# Reading an antibody interface with cytochrome C2

The target is cytochrome C2 from Pseudomonadota: MITRHQTTQILSKVLVANGFAFLSGLTAKDRSGGVAEQTADILAQIDDYLGMAGSDKSKIVTGNVWLKDISTFAEMNEAWEAWVDKDALPARATVEARLAREDILVEIQVQALA

The starting binder is an antibody Fv: VH: QVQLQQSGPRLVRPSQTLSLTCAISGDSITNDVYQWNWIRQSPSRGLEWLGYTVFDGNQGNDYAVSVKSRITVNPDTSRNQFTLQLNSVTPEDTALYYCARVSYIRGFQYWGQGTLVTVSS VL: QSALTQPASVSGSPGQSITISCTGTSSDIESIIYLSWYQQHPDKAPKVLLYYVRRRASGVSSRFSGSKSGNTASLTISGLQAEDQADYHCSSDARGRRYVFGGGTKLTVL

This is the structural model for those sequences.
């Protein structure tokens, strides 16, 4: 059984299957800020989407972070460290990638228990 | 420049409906970055968030538990404005009412000018 | 409804630093990282000073700074000036993208 939330024409933002929540890759709604602000925007969206799945950030298993410029790792990590559940740290990978639009500085995707 | 301009009556009788309008300039009510809120302030309770309307794929609302049974926040996309309706008012609803635009990260950055509404007979 | 606790009043002398606290309950405020601070002069609408705990809104003096420790956020005003005399409010999201305001703090500049 797959439950889907926030379905667009080409993807679902949130899926629940077999006790797990799968989120799509998310980018900031407000891209006028730098990496730290775009990261914070995405992390707030993650909180909302996990809530739709009956989950929360303490249940995140994996996280992937794609940066437009890897030299901004510390800026991204500043927002991440302020947000993350210190008692339930996810498995995280961070890499550089060319992102879909020029003003996208960071993209994040998580998977969590539902 | 974003501006929020409020309008509506300043005196409402008990048991009637309080209705206020907030007109938006410099932004669109359908901008999915923001939520469009009503907030009130009284000497006894301070600032009190009442509720919002939002366009995030679909039009949506959320309201404070204390007023949830009596409140409606309605967008009007053609006029780029939103309204507060608060039913069955009592003197306890006397307050200075504000509309405000919020984003989850940047807080309530733009506020209307405020409308003091008195509920009395 | 007020899940954010502020002191009712604080005072300080010109040139000094003061700090205003805002403390959330753990059950209704999952995290205060989205906490914002507002300044309100008499007969005026609130004006955002800080958001995301420590980030200054456009045009806000560097004399205003923010921090947090656990579930307590702090607004610090350094180099206190007469025009800083105002009410100060904190606000945060509560569970489900609902917002709450603290009870407010009256700052008196002596």
């Amino acid at each position: 059984m797959i439950t889907r939330h926030q379905t667009t024409q080409i993807l679902s933002k949130v899926l629940v299957a077999n006790g797990f929540a799968f989120l799509s890759g998310l980018t900031a709604k407000d891209r006028s800020g730098g990496v730290a602000e775009q990261t914070a925007d995405i992390l707030a969206q993650i909180d909302d989407y996990l809530g739709m799945a009956g989950s929360d950030k303490s249940k995140i298993v994996t996280g992937n972070v794609w940066l437009k410029d890897i030299s901004t790792f510390a800026e991204m990590n500043e927002a991440w460290e302020a947000w993350v559940d210190k008692d339930a740290l996810p498995a995280r990978a961070t890499v550089e990638a060319r992102l879909a639009r020029e003003d996208i500085l960071v993209e994040i995707q998580v998977q969590a228990l539902a | 420049q974003v501006q929020l301009q409020q309008s509506g009556p300043r005196l409402v009788r008990p048991s009637q409906t309080l209705s206020l309008t907030c007109a938006i300039s410099g932004d669109s009510i359908t901008n999915d970055v923001y939520q469009w809120n009503w907030i009130r302030q009284s000497p006894s309770r301070g600032l009190e968030w009442l509720g919002y309307t939002v366009f995030d794929g679909n039009q949506g609302n959320d309201y404070a538990v204390s007023v949830k049974s009596r409140i409606t926040v309605n967008p009007d996309t053609s006029r780029n404005q939103f309204t507060l309706q608060l039913n069955s008012v009592t003197p306890e609803d006397t307050a200075l009412y504000y509309c405000a635009r919020v984003s989850y990260i940047r807080g309530f950055q733009y506020w209307g000018q405020g409308t003091l509404v008195t509920v009395s007979s | 409804q007020s899940a954010l606790t502020q002191p009712a009043s604080v005072s300080g002398s010109p040139g000094q630093s003061i700090t205003i606290s805002c403390t959330g309950t753990s059950s209704d405020i999952e995290s205060i990282i989205y906490l914002s601070w507002y300044q309100q002069h008499p007969d005026k609408a609130p004006k955002v000073l800080l958001y995301y705990v420590r980030r200054r809104a456009s045009g806000v003096s560097s004399r205003f700074s923010g921090s947090k420790s656990g579930n307590t956020a702090s607004l610090t005003i350094s180099g206190l000036q007469a025009e800083d005399q105002a009410d100060y409010h904190c606000s945060s999201d509560a569970r489900g993208r609902r917002y709450v305001f603290g009870g407010g703090t009256k700052l008196t500049v002596l």

The site is largely helical and acidic. Target residues E37, D41, D48 and E78 accompany the small nonpolar surfaces of A40, A44 and A82 and the ring of W83, while a loop supplies K29 and D30.

Binder residues carry the label HC (heavy chain) or LC (light chain), and unlabelled residues belong to the target. Numbering is sequential along each chain. Each round mutates the parent, the best design so far. All structures and outcomes here are computed, and none has been checked by experiment.

## Round 1: HC V33Y and HC R106S

Problem: HC V33 rests against K29 and D30, while HC R106 forms salt bridges with D30 and E37. What happens when the first grows and the second shrinks?

Solution: The variant ranks worse and is set aside. It has no reliable pose, so losing a positive charge beside two acids is only a plausible cause, as is crowding by tyrosine.

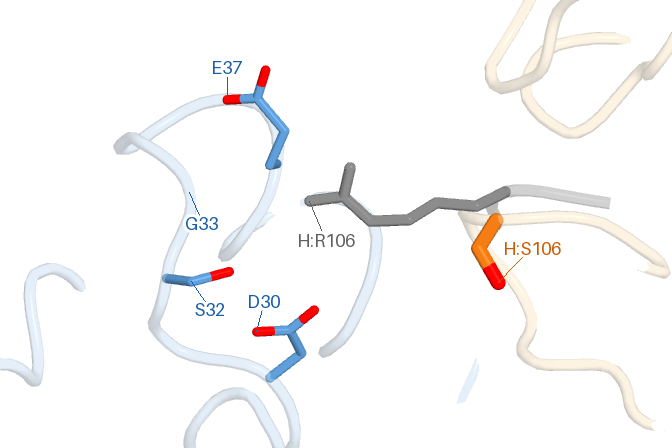
HC R106S is shown near D30, S32, G33 and E37, with the old side chain gray, the new one orange and target residues blue. Throughout, dashed lines are the polar contacts of just the one model drawn; the text goes by what most predictions agree on, which may be fewer bonds.

## Round 2: HC D56E and LC Y51N

Problem: HC D56 in CDR-H2 pairs with K29, and framework residue LC Y51 hydrogen-bonds to E37. How do a longer acid and a short amide compare?

Solution: Computed binding goes down, and the parent stays. The variant cannot be placed with confidence, and neither mutation can be singled out.

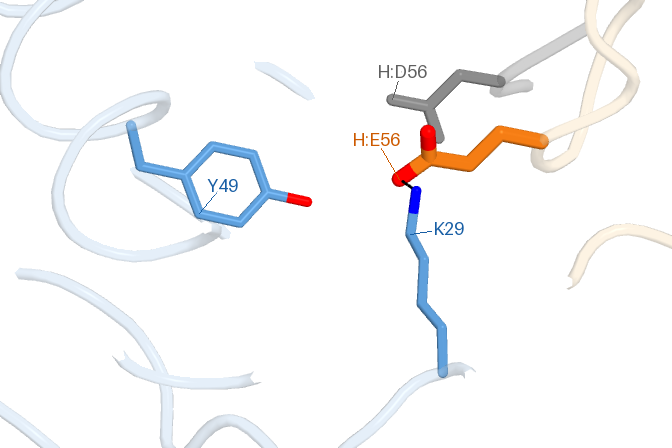
HC D56E is shown beside K29 and Y49.

## Round 3: HC V33I and LC S31G

Problem: HC V33 touches K29 and D30, whereas LC S31 has no lasting target contact. Do two such modest changes matter?

Solution: The pair is computed to be unfavorable and is dropped. Extra bulk or a more flexible CDR-L1 could be responsible, but there is no dependable pose to examine.

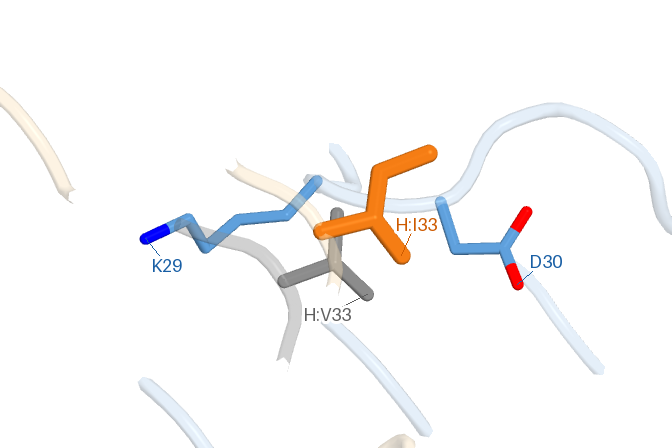
HC V33I appears with K29 and D30.

## Round 4: LC Y34H and LC R54Y

Problem: LC Y34 lies against A44, and LC R54 forms a salt bridge with E78. What follows from a smaller ring at the first position and a neutral ring at the second?

Solution: This design ranks worse, so the parent is kept. Its contacts are uncertain, although tyrosine cannot reproduce arginine's charge pairing.

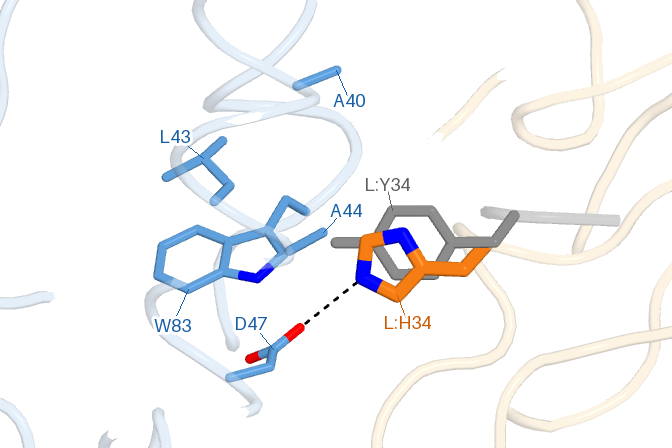
LC Y34H is drawn with A40, L43, A44, D47 and W83.

## Round 5: HC V54Q and LC R55Y

Problem: HC V54 makes no consistent target contact. LC R55 in CDR-L2 lies along E37 and pairs with its charge. How do glutamine and tyrosine fare here?

Solution: Computed binding goes up sharply, and both mutations enter the parent. LC Y55 still packs against E37, while HC Q54 finds no steady partner. Elsewhere, HC R106 gains packing with D30, and LC R97 loses its salt bridge to D48. A ring may suit the surface at E37, but the contacts do not explain so large a gain or divide the credit.

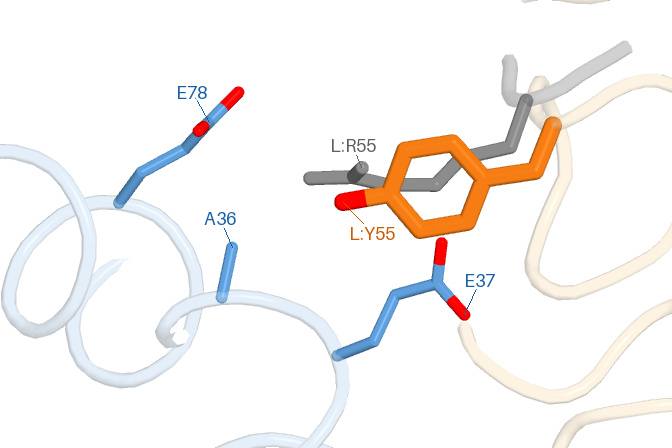
LC R55Y is shown near A36, E37 and E78.

## Round 6: HC D32W and LC Y34R

Problem: HC D32 has a backbone hydrogen bond with K29. LC Y34 covers A44 and hydrogen-bonds to D47. What do tryptophan and arginine do in their places?

Solution: The variant ranks far worse and is discarded. No trustworthy pose emerges. Tryptophan may crowd the target loop, or arginine may suit the nonpolar surface at A44 poorly.

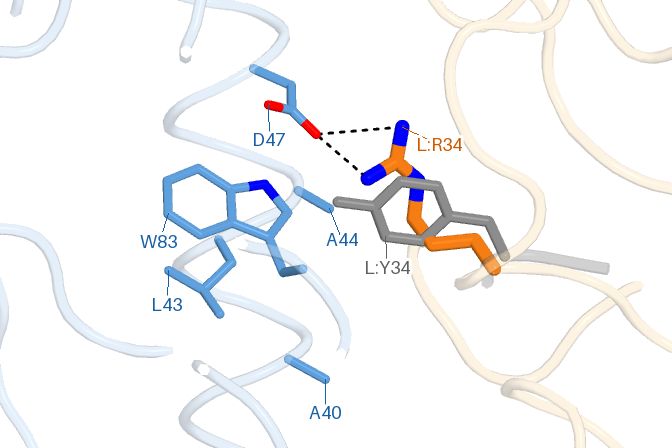
LC Y34R appears with A40, L43, A44, D47 and W83.

## Round 7: LC Y51H

Problem: LC Y51 both touches and hydrogen-bonds to E37. How does another polar aromatic residue compare?

Solution: Histidine is computed to be strongly unfavorable, so tyrosine stays. This single mutation isolates the effect, but without a credible pose the cause remains open.

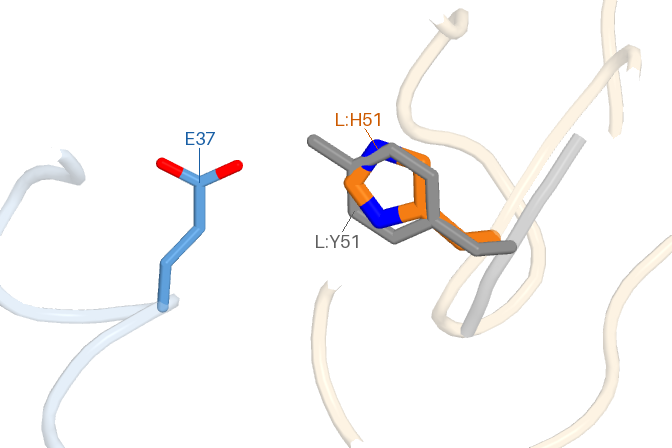
LC Y51H is shown beside E37.

## Round 8: LC D93R

Problem: LC D93 in CDR-L3 has no stable contact with the target. What does reversing its charge do?

Solution: The design ranks better and becomes the parent. LC R93 packs against A44 and hydrogen-bonds to its backbone. LC R97 regains its salt bridge to D48, while HC R106 loses its packing with D30. Removing a negative charge near D47 and D48 probably helps, perhaps as much as the new contacts do.

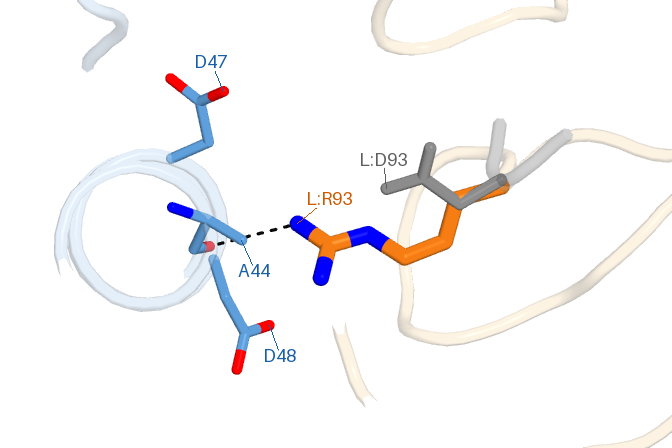
LC D93R is drawn with A44, D47 and D48.

## Round 9: HC D56E and LC R93M

Problem: HC D56 hydrogen-bonds to Q6 and Y49 and pairs with K29, close to the like charge of D48. LC R93 engages A44. What changes with glutamate and methionine?

Solution: Computed binding is about level, and the parent is retained. HC E56 keeps the links to K29 and Y49 but trades hydrogen bonding to Q6 for packing. LC M93 has no steady contact, and the bond from HC D32 to K29 and the bridge from LC R97 to D48 disappear. Avoiding an acid at LC 93 may be what counts, though the two mutations could also offset each other.

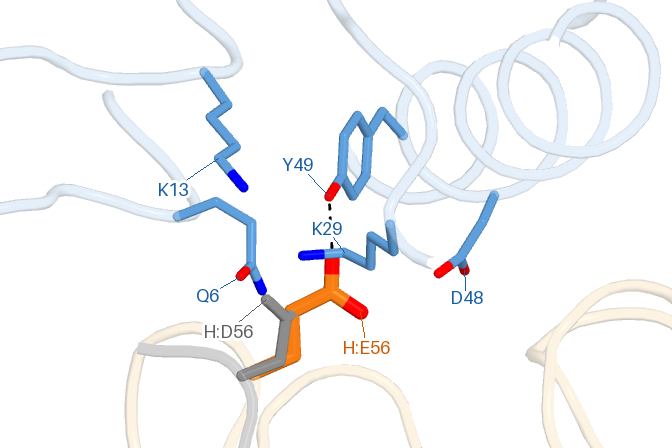
HC D56E appears among Q6, K13, K29, D48 and Y49.

## Round 10: HC I105Y and LC Y34F

Problem: HC I105 in CDR-H3 sits against E37 and A40. LC Y34 touches A44 and hydrogen-bonds to D47. What comes of adding a ring to one and removing the other's hydroxyl?

Solution: The ranking hardly moves, and neither mutation is kept. HC Y105 hydrogen-bonds to E37 and extends its packing to D41. LC F34 gives up the D47 bond and lies against L43, A44 and W83. LC Y52 also reaches A79, while HC R106 loses a hydrogen bond to S32. The gains and losses may cancel.

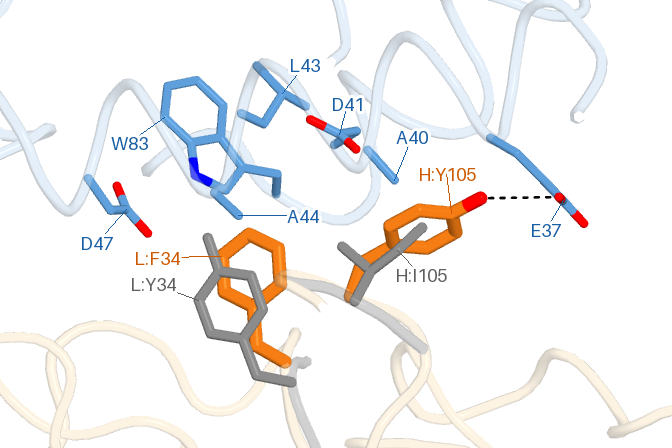
LC Y34F and HC I105Y are shown with E37, A40, D41, L43, A44, D47 and W83.

## Round 11: HC D56Y and HC I105R

Problem: HC D56 links Q6, K29 and Y49, while HC I105 contacts E37 and A40. How does this acidic site respond to one fewer acid and one more base?

Solution: Computed binding goes down steeply, leaving the parent in place. The pose is unresolved. Tyrosine may disrupt the polar network around K29, or arginine may fit poorly over A40 despite the nearby acids.

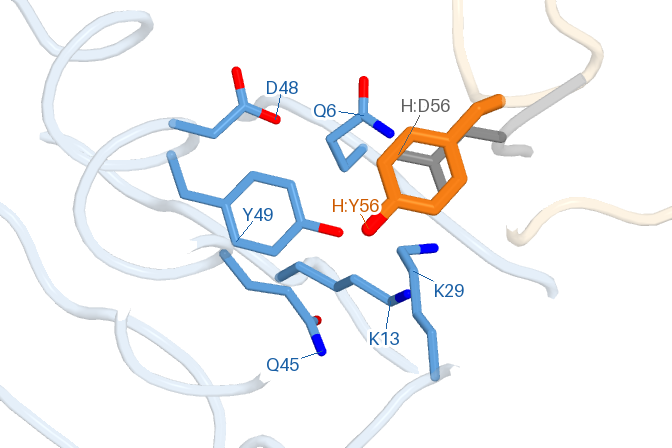
HC D56Y, with the variant laid onto the parent's pose, is shown near Q6, K13, K29, Q45, D48 and Y49.

## Round 12: HC Y104D

Problem: HC Y104 spans K29, A44, Q45 and D48 and hydrogen-bonds to D48. What happens with a small acid there?

Solution: The mutation is computed to be unfavorable and is not adopted. HC D104 gains a salt bridge to K29 but packs only against A44. Hydrogen bonds from HC D32 to K29 and from HC D56 to Q6 also vanish. The new charge pair apparently cannot replace the ring's broad coverage.

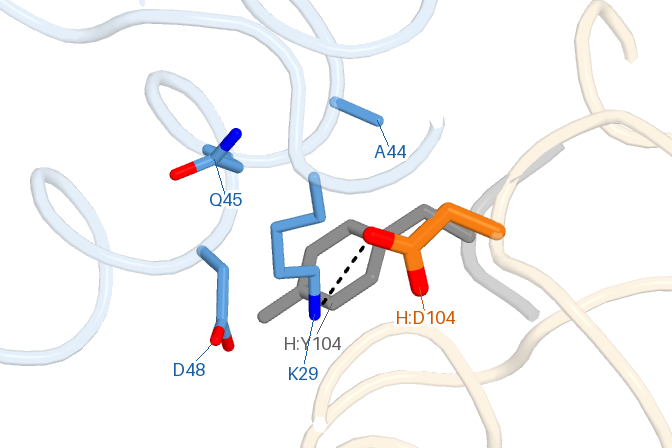
HC Y104D is drawn with K29, A44, Q45 and D48.

## Round 13: LC Y51P and LC R54G

Problem: LC Y51 hydrogen-bonds to E37, and LC R54 pairs with E78. Where do proline and glycine leave the design?

Solution: It ranks about the same, and the parent continues. Neither new residue holds a target contact. HC I105 gains packing with D30 and D41, while HC D32 and HC Y104 lose contacts with K29. Both original side chains thus seem dispensable in this setting, and the contacts do not explain why histidine at LC 51 costs so much in the earlier parent.

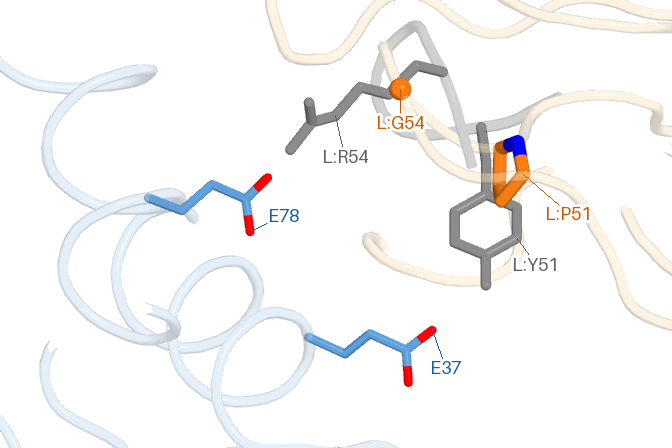
LC R54G and LC Y51P appear with E37 and E78.

## Round 14: HC G60Y and HC I105V

Problem: HC G60 in CDR-H2 has no persistent target contact, and HC I105 rests on E37 and A40. What results from enlarging one and trimming the other?

Solution: The pair ranks far better and is carried forward. HC Y60 hydrogen-bonds to Q6 and lies against M52, while HC V105 touches E37, A40 and D41. LC Y34 gains a hydrogen bond to the A40 backbone. HC D56 loses a Q6 hydrogen bond but escapes the like charge of D48, which LC E30 now approaches. A wider footprint, a closer fit or both may account for the gain.

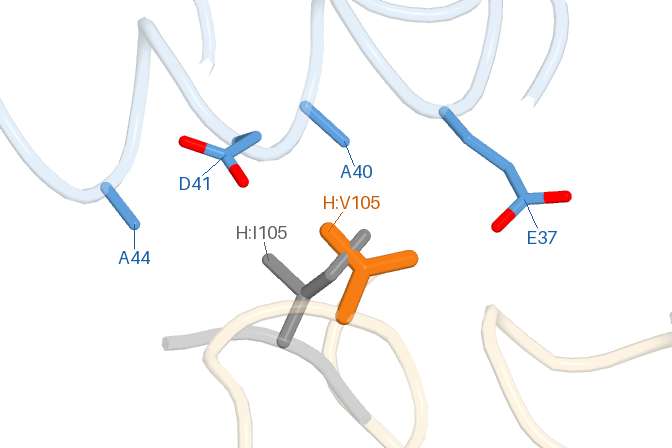
HC I105V is shown with E37, A40, D41 and A44.

## Round 15: LC I33R and LC Y51R

Problem: LC I33 nestles against A82 and W83, and LC Y51 leans on E37. How do two arginines fare?

Solution: They are computed to be highly unfavorable, and the parent stands. LC R33 pairs with D47 and still touches W83, but loses A82 and approaches the positive K57. LC R51 pairs with E37. Meanwhile, HC D32 loses its salt bridge to K29, and HC Y104 its packing with K29 and Q45. Repulsion and lost contacts plausibly outweigh the added bridges.

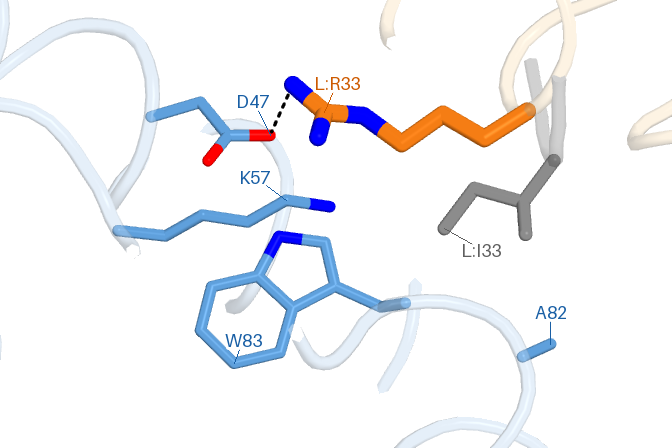
LC I33R, with the parent laid onto the variant's pose, is shown near D47, K57, A82 and W83.

## The resulting design

The best design comes from round 14 and ranks far better than the start. It carries HC V54Q, HC G60Y, HC I105V, LC R55Y and LC D93R.

Its sequence is: VH: QVQLQQSGPRLVRPSQTLSLTCAISGDSITNDVYQWNWIRQSPSRGLEWLGYTQFDGNQYNDYAVSVKSRITVNPDTSRNQFTLQLNSVTPEDTALYYCARVSYVRGFQYWGQGTLVTVSS VL: QSALTQPASVSGSPGQSITISCTGTSSDIESIIYLSWYQQHPDKAPKVLLYYVRYRASGVSSRFSGSKSGNTASLTISGLQAEDQADYHCSSRARGRRYVFGGGTKLTVL

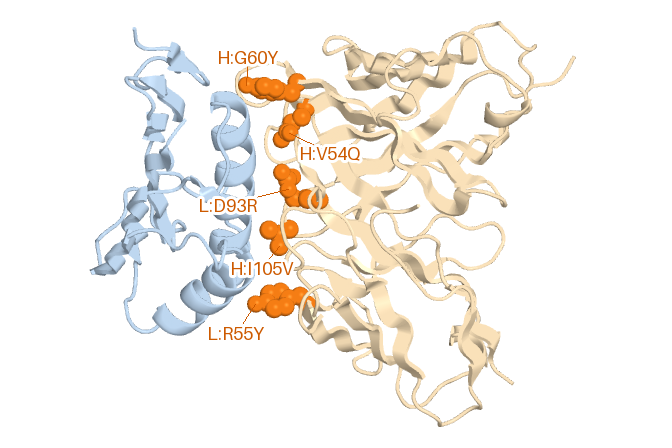
The whole final complex shows the target in pale blue and the binder in pale orange, with side chains that differ from the start as orange spheres.

## What this target wants

The predictions favor aromatic and nonpolar packing over the target's helices. HC Y104 and LC Y34 cover A44, HC V105 and LC Y52 meet A40, LC Y55 lies against E37, and LC I33 sits on A82 and W83. HC Y60 extends the interface to Q6 and M52, although its benefit, like those of HC V105 and LC Y55, is seen only within a pair.

Around this packing, the favored design matches charges locally. HC R106 meets E37, LC R93 and LC R97 meet D48, and the acids HC D32 and HC D56 meet K29. The bridge from LC R54 to E78 appears less essential.

The predictions argue against aspartate at LC 93 or HC 104 and histidine at LC 51. More tentatively, from paired mutations, they disfavor arginine at the packing positions LC 33, LC 34 and HC 105. Even on this acidic surface, an added salt bridge is not expected to help if it costs good packing.